The target is a RusA family crossover junction endodeoxyribonuclease from the Bacillus cereus group.

Target sequence: MVRHFVVPGRAQAKQRPRLYRGVAYTPQATKDYEAKMRNEYVEAYENEDPLQGDLTVTVRVYFNKKNHGDLDNYVKTLDGLNKVAWVDDKQIKEIHAFLVIDKTVEERMEITISPLQ

Starting antibody Fv, with VH and VL each numbered sequentially: VH: DVQLQESGPSLVKPSQTLSLTCSVTGDSLGSPFYSWIRKFPGNRLEYMGYVIINGYPAYNPSLKSRISITRDTSKNQYYLDLNSVTTEDTATYYCANDLDYYWGQGTLVTVSA VL: DIVLTQSPATLSVTPGNSVSLSCRASQSISKILHWYQQKSHESPRLLIKYGSILDSGIPSRFRGRGRGTRFRLSINSVETEDFGMYFCQQFRSDPSTFGGGTKLEIK

Structure prediction before any mutation:
């Protein structure tokens, strides 16, 4: 079965780890957004096991202004679903990703996960 | 601007195969799947199934092995085949995308001897 | 299959008044519920997806709320163009299912 859900609010691009006093850390905004995505998924599919087998993922990121970041960095936030929506990232065989820029839209990310078998 | 147009016969005899085509224009954002839905007399809606962007289908179990949903990417067309129809398959048939859940205009198919 | 029960079956209203339509699911569907309007001789038109996200171009007098098993569609200050059928659809579990509809008619 296709699984699909929405992460409301303006998407946060995945940031690179930063250094503080020689120690690498992941910025809090990146951690917060991945947790938000994971929580929205778990709420939508709380009684379901992680998906098995090969998968296709479609991601649409909605913005109402042209001041967004690069699409691939929004796609990387899917790392937050590893071991939650699927067992292993290796299951993902295709990703289809889109930016939607329209002054009238509610900013959000819509995610569709389609099993290939 | 996505536009969907259903086409096919308006009258089908019992035991025949109902075959419909959905022609899609303007899908610049790439819908992850396309659906077939029918509306019976009396306003009851039934979700028949879908086909995902890579061609893999999923069907309503109530239609068992009678249904086939396929696509032709070169023509941007989606097809419904429903085998062994009866008068109970008389309905208005719609195709829909999943981007904005936009439905075509629908086509009435009557199954009558 | 998940059963969606819409109530009332018919709702009569004078334009300018506000209404609320109910959709109840037989088991939790989280927020994965969509609302459609269908006028006579037209195809269904998406109003709201995921329980509360207003589709582009839909007037702000429409509002959806709810999660789990109980959902409502509100229309503030009904206009004459709003009369017609309203359906809810769940896409949480296969097969996707629709409610029986609510007819909104002029009083």

Every structure and binding outcome here is a computed prediction, not a measurement.

We begin with VH N54T and VL S56E. This variant's predicted interaction loses strength against the starting design, our incumbent. The threonine stays against target L116 and adds a backbone hydrogen bond there. In CDR-L2, however, VL S56 gives up its hydrogen bond to target T104, and the glutamate lands near target D102. Repulsion between those acids may outweigh the gain.

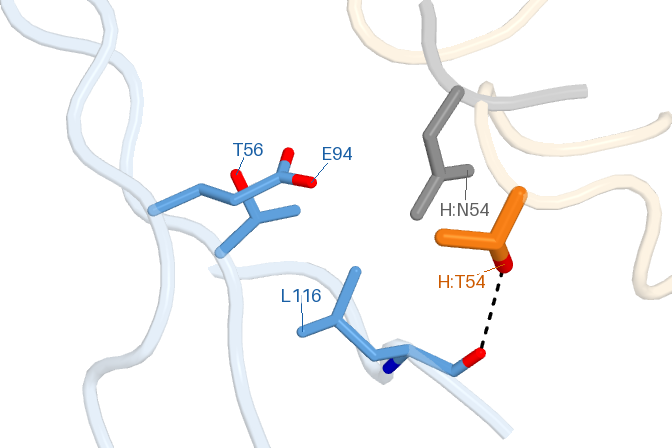
VH N54T beside target T56, E94 and L116, with the old side chain gray, the new one orange and target residues blue. These views use one predicted model apiece and draw its polar contacts as dashes; some don't hold up in repeat predictions, and the text doesn't count them.

Next come VH S31W, VH Y50M and VL F91S. The bottom line is that predicted binding is about unchanged. The tryptophan settles against target R60, while the methionine and serine largely let go of target V2 and H4, respectively. Gains and losses may cancel, and the incumbent stays.

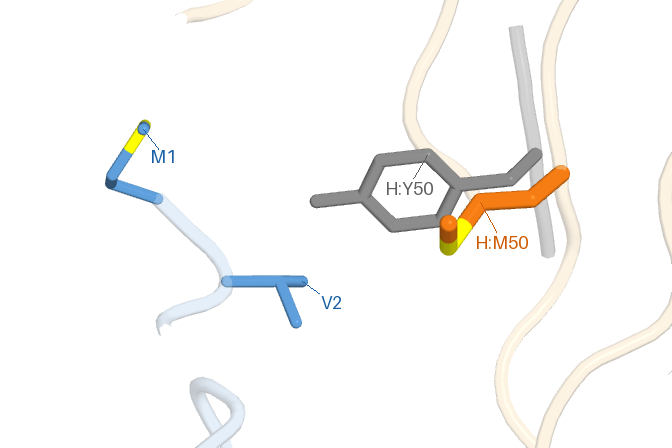
VH Y50M beside target M1 and V2.

Now take VH N54F, VL Y50L and VL S52Y. Predicted affinity is severely compromised. No reliable pose emerges, so we can only consider the old contacts. VL Y50 hydrogen-bonds to target H4 and lies against F5, V6 and E110. Losing that ring is a plausible cause, though it is not tested alone.

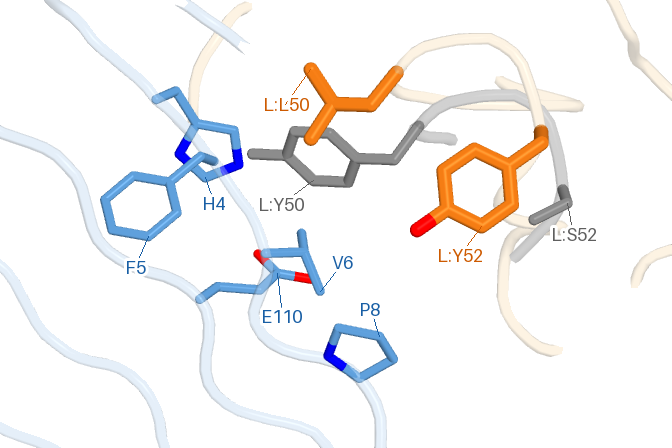
VL Y50L and S52Y with target H4, F5, V6, P8 and E110.

The next variant combines VH L99D, VL H34L and VL Y50N. For this binder, they are expected to hinder binding greatly. Again the antibody cannot be placed with confidence, and again the VL Y50 ring is gone, which strengthens our suspicion. The loss of VH L99, which rests on target R60, may also contribute.

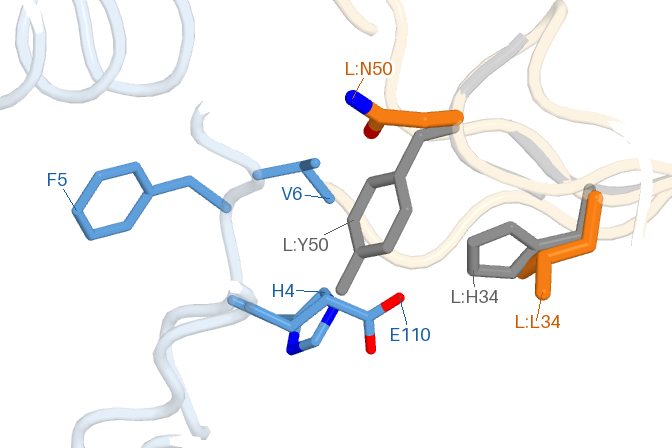
VL Y50N and H34L with target H4, F5, V6 and E110.

Upon VL I53F and L54R, the complex is predicted to form more readily. In CDR-L2, the isoleucine touches target V6 and R108; phenylalanine keeps both and reaches P8 and E106 too. The arginine only grazes target R108, so the broader ring is the likelier contributor. Nearby, VL K49 gains a hydrogen bond to target Y62. Both substitutions carry forward.

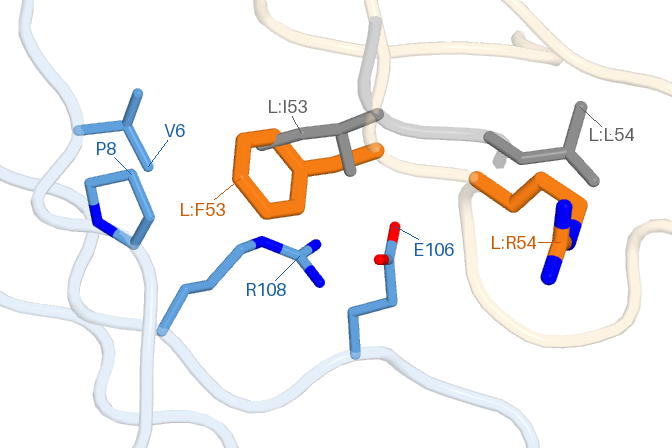
VL I53F and L54R with target V6, P8, E106 and R108.

On that background come VH S31L, VH Y101G and VL D94E, which compute as affinity-enhancing. The longer acid in CDR-L3 keeps its contact with target M1 and now reaches the backbone of V2 with a hydrogen bond, which may explain the gain. The leucine merely brushes target R60, and VH position 101 has no stable contact before or after. This variant becomes the incumbent.

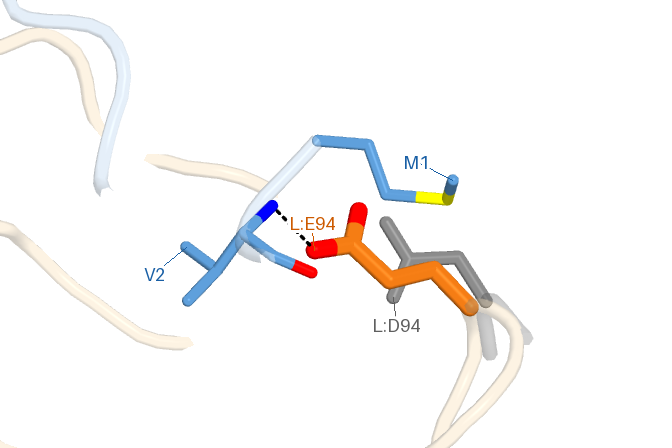
VL D94E beside target M1 and V2.

Now consider VH L99Q, VL R54E and VL R92W. The modelled interaction loses a great deal of strength against the incumbent. VH L99 now rests on target H4, and glutamine abandons that contact. Tryptophan preserves the hold on target A44 and Y45 but cannot form the salt bridge to E48. The glutamate finds no partner, and may be unwelcome near the target's acidic loop around E106.

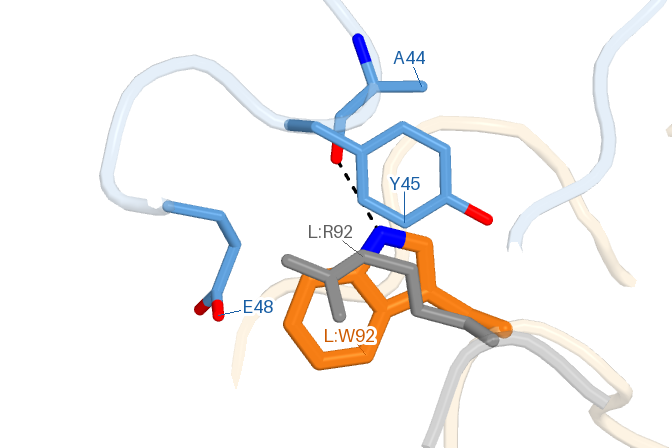
VL R92W with target A44, Y45 and E48.

For VH G30P, VL S30T and VL F91R, the bottom line is poorer predicted binding. The threonine trades a hydrogen bond to target E43 for one to the A44 backbone, and the proline makes no lasting contact. The arginine adds hydrogen bonding to target H4, but VL I32 slips off that histidine and VL K49 loses its bond to target Y62. The new bonds may not repay the disturbance.

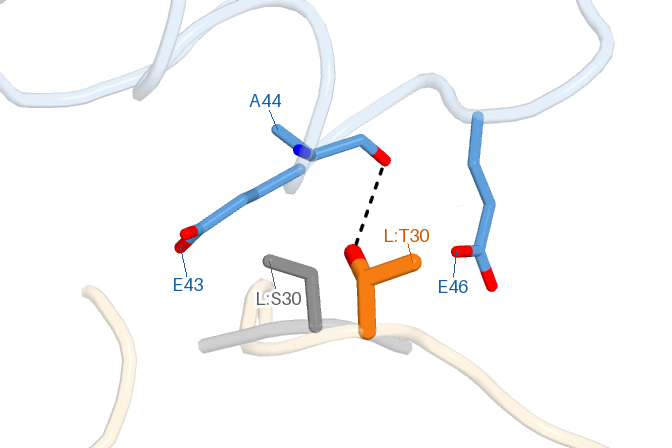
VL S30T with target E43, A44 and E46.

Next we have VH D100Q, VL K49W and VL F53E. Computed affinity is badly compromised, and there is no trustworthy pose. In the incumbent, VH D100 forms a salt bridge with target R60, VL K49 forms one with target E110, and VL F53 covers target V6 and P8. All these side chains go at once, so we cannot divide the blame.

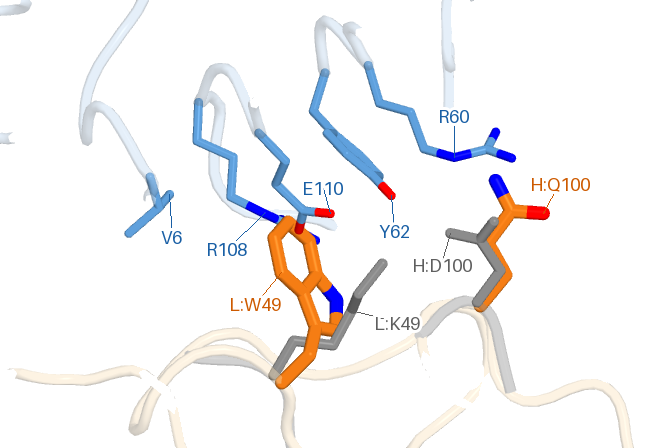
VL K49W and VH D100Q, laid onto the earlier design's pose, with target V6, R60, Y62, R108 and E110.

Then come VH F33I, VL K31R and VL I32N. Together they are predicted to help binding. In CDR-H1, isoleucine meets target V2, which the phenylalanine no longer holds. In CDR-L1, arginine keeps the salt bridge to target E40 and also lies along V6 and P8. The asparagine exchanges packing against target H4 and Y45 for a hydrogen bond to the H4 backbone, a natural partner for a small amide. Any of these could contribute, and all join the incumbent.

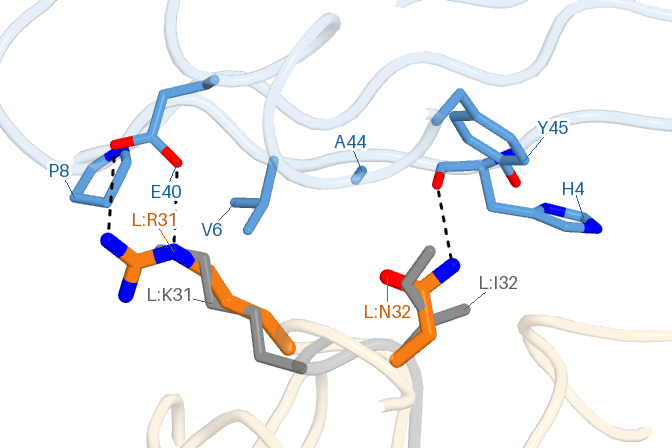
VL K31R and I32N with target H4, V6, P8, E40, A44 and Y45.

With VH I33M, VH Y50I and VL N32T, the complex is expected to form less readily. Methionine maintains contact with target V2, but replacing the tyrosine removes other packing on that valine. The threonine loses the bond to the target H4 backbone. Since VH Y50 was replaced earlier without net cost, I lean toward the lost hydrogen bond as the cause.

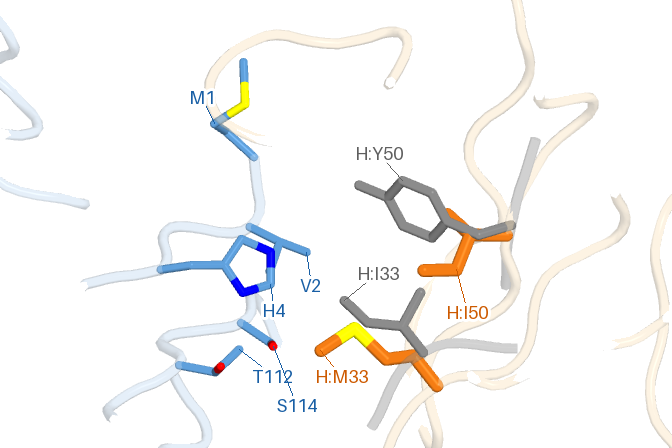
VH I33M and Y50I with target M1, V2, H4, T112 and S114.

Now take VL S30D, F53V and R54D. The predicted interaction is far weaker than the incumbent's. Valine loses the whole patch that phenylalanine covers, and VL D54 drops the hydrogen bond that arginine now makes to the target T104 backbone. VL D30 gains a backbone bond to target E46 but sits near its negative charge. Lost packing and repulsion probably compound each other.

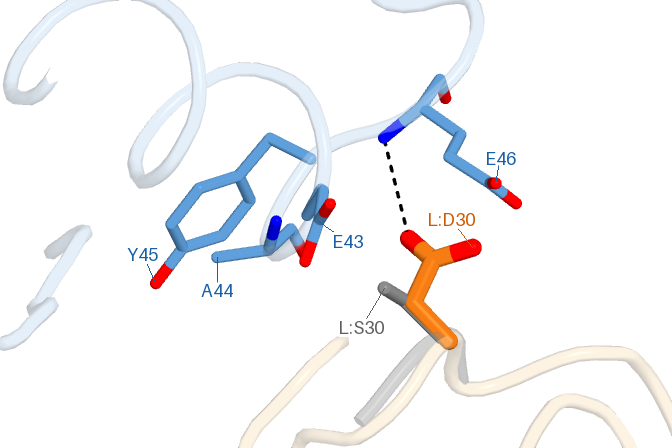
VL S30D, with the old binder laid onto the new pose, beside target E43, A44, Y45 and E46.

The pair VH Y56Q and VL K49H computes as strongly affinity-reducing. The glutamine adds hydrogen bonds to the target backbone at P115 and Q117. The framework lysine, though, bonds to target Y62 and pairs with E110, whereas the shorter, mostly neutral histidine keeps neither interaction. That seems the likelier source of the damage.

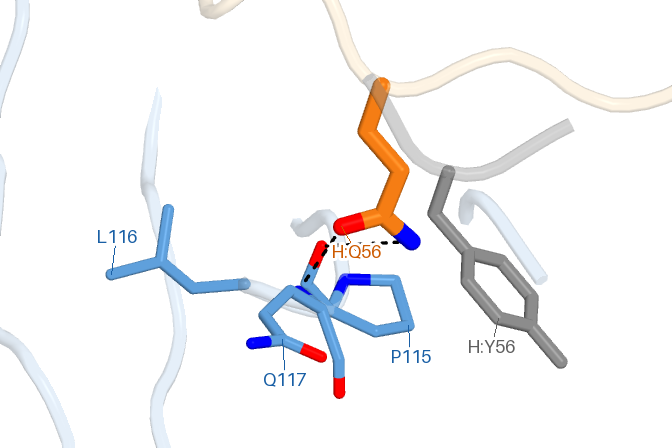
VH Y56Q with target P115, L116 and Q117.

For VH L29V, VH P57G and VL F53W, the upshot is poorer modelled binding. Tryptophan touches the same target residues as phenylalanine, so its bulk brings no evident benefit. Valine withdraws from target F98, and glycine loses a faint contact with target Q117 and may loosen CDR-H2. Packing on target V2 and P115 also declines.

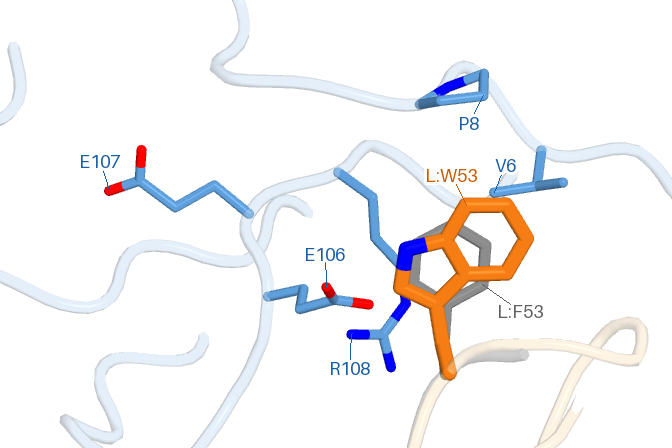
VL F53W with target V6, P8, E106, E107 and R108.

With VL R54H and R92L, predicted affinity is essentially unaltered. The histidine hydrogen-bonds to target E106 and R108 in place of T104. Leucine stays against target A44 and Y45 without the arginine's hydrogen bond or its salt bridge to target E48, which suggests those are dispensable or compensated. The incumbent stays.

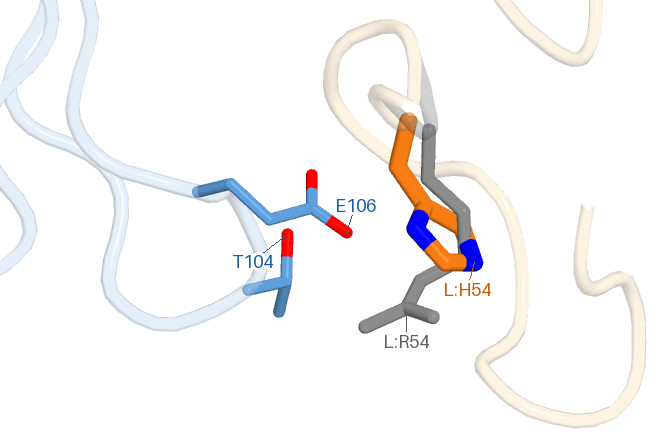
VL R54H beside target T104 and E106.

Next are VH D100T, VL N32Y and VL S52I, which are predicted to hinder binding severely. The threonine and isoleucine remain at the fringe of the interface, like the residues they replace. The tyrosine leans on target A44 and forfeits the H4 backbone bond. Contacts shift across VH as well, so the large ring may be displacing the antibody.

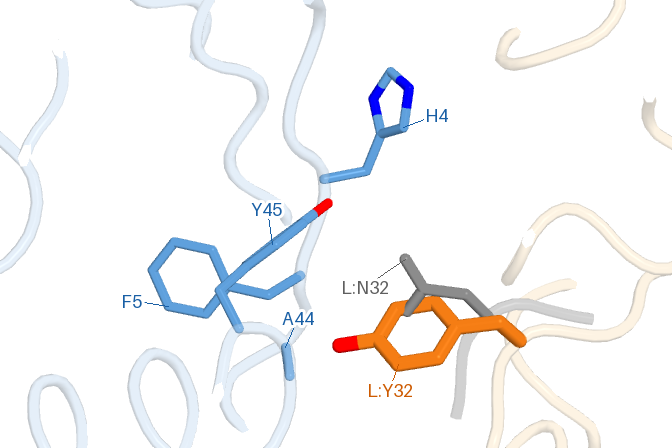
VL N32Y with target H4, F5, A44 and Y45.

Upon VH L29F and VL N32F, the modelled complex forms less readily. VH position 29 moves from target F98 to H96. The VL phenylalanine touches target H4 and A44, but its ring cannot hydrogen-bond as the amide does. VH contacts shift much as they do with the tyrosine, again suggesting that bulk here is a poor exchange for that bond.

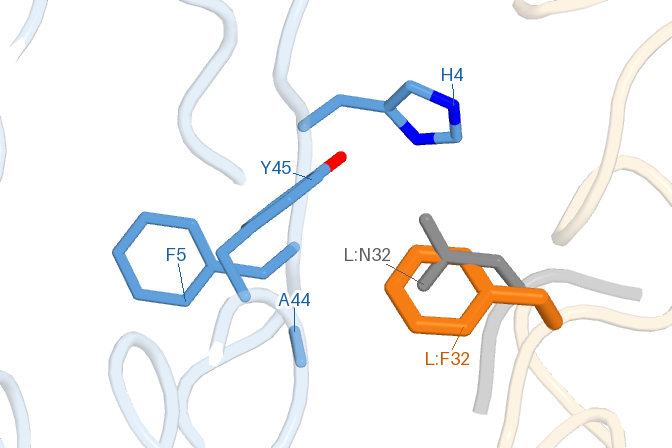
VL N32F with target H4, F5, A44 and Y45.

The best design overall carries VH S31L, F33I and Y101G with VL K31R, I32N, I53F, L54R and D94E. It is predicted to bind far better than the start, and its interface is modelled with confidence.

Its sequence: VH: DVQLQESGPSLVKPSQTLSLTCSVTGDSLGLPIYSWIRKFPGNRLEYMGYVIINGYPAYNPSLKSRISITRDTSKNQYYLDLNSVTTEDTATYYCANDLDGYWGQGTLVTVSA VL: DIVLTQSPATLSVTPGNSVSLSCRASQSISRNLHWYQQKSHESPRLLIKYGSFRDSGIPSRFRGRGRGTRFRLSINSVETEDFGMYFCQQFRSEPSTFGGGTKLEIK

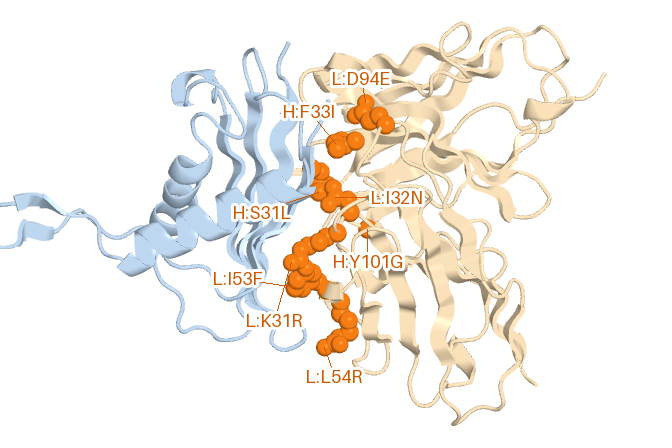
The whole final complex, with the target pale blue, the binder pale orange and side chains that differ from the start as orange spheres.

So what does this target want? The substitutions come in groups, so single positions are judged by inference. The predictions favor aromatic cover over the target strand from H4 to P8, with tyrosine at VL 50 and phenylalanine at VL 53. They favor lysine at VL 49 for target E110 and Y62, arginine at VL 31 for target E40 and nearby packing, and asparagine at VL 32 for the target H4 backbone. Around these, hydrophobic VH L29, I33 and L99 meet target F98, V2 and H4, respectively.

The predictions disfavor variants that remove those VL rings or the lysine, put an aromatic at VL 32, or add acids to CDR-L2, which faces target D102, E106 and E110. Extra hydrogen bonds at the target's C-terminal end do not appear to make up for such losses.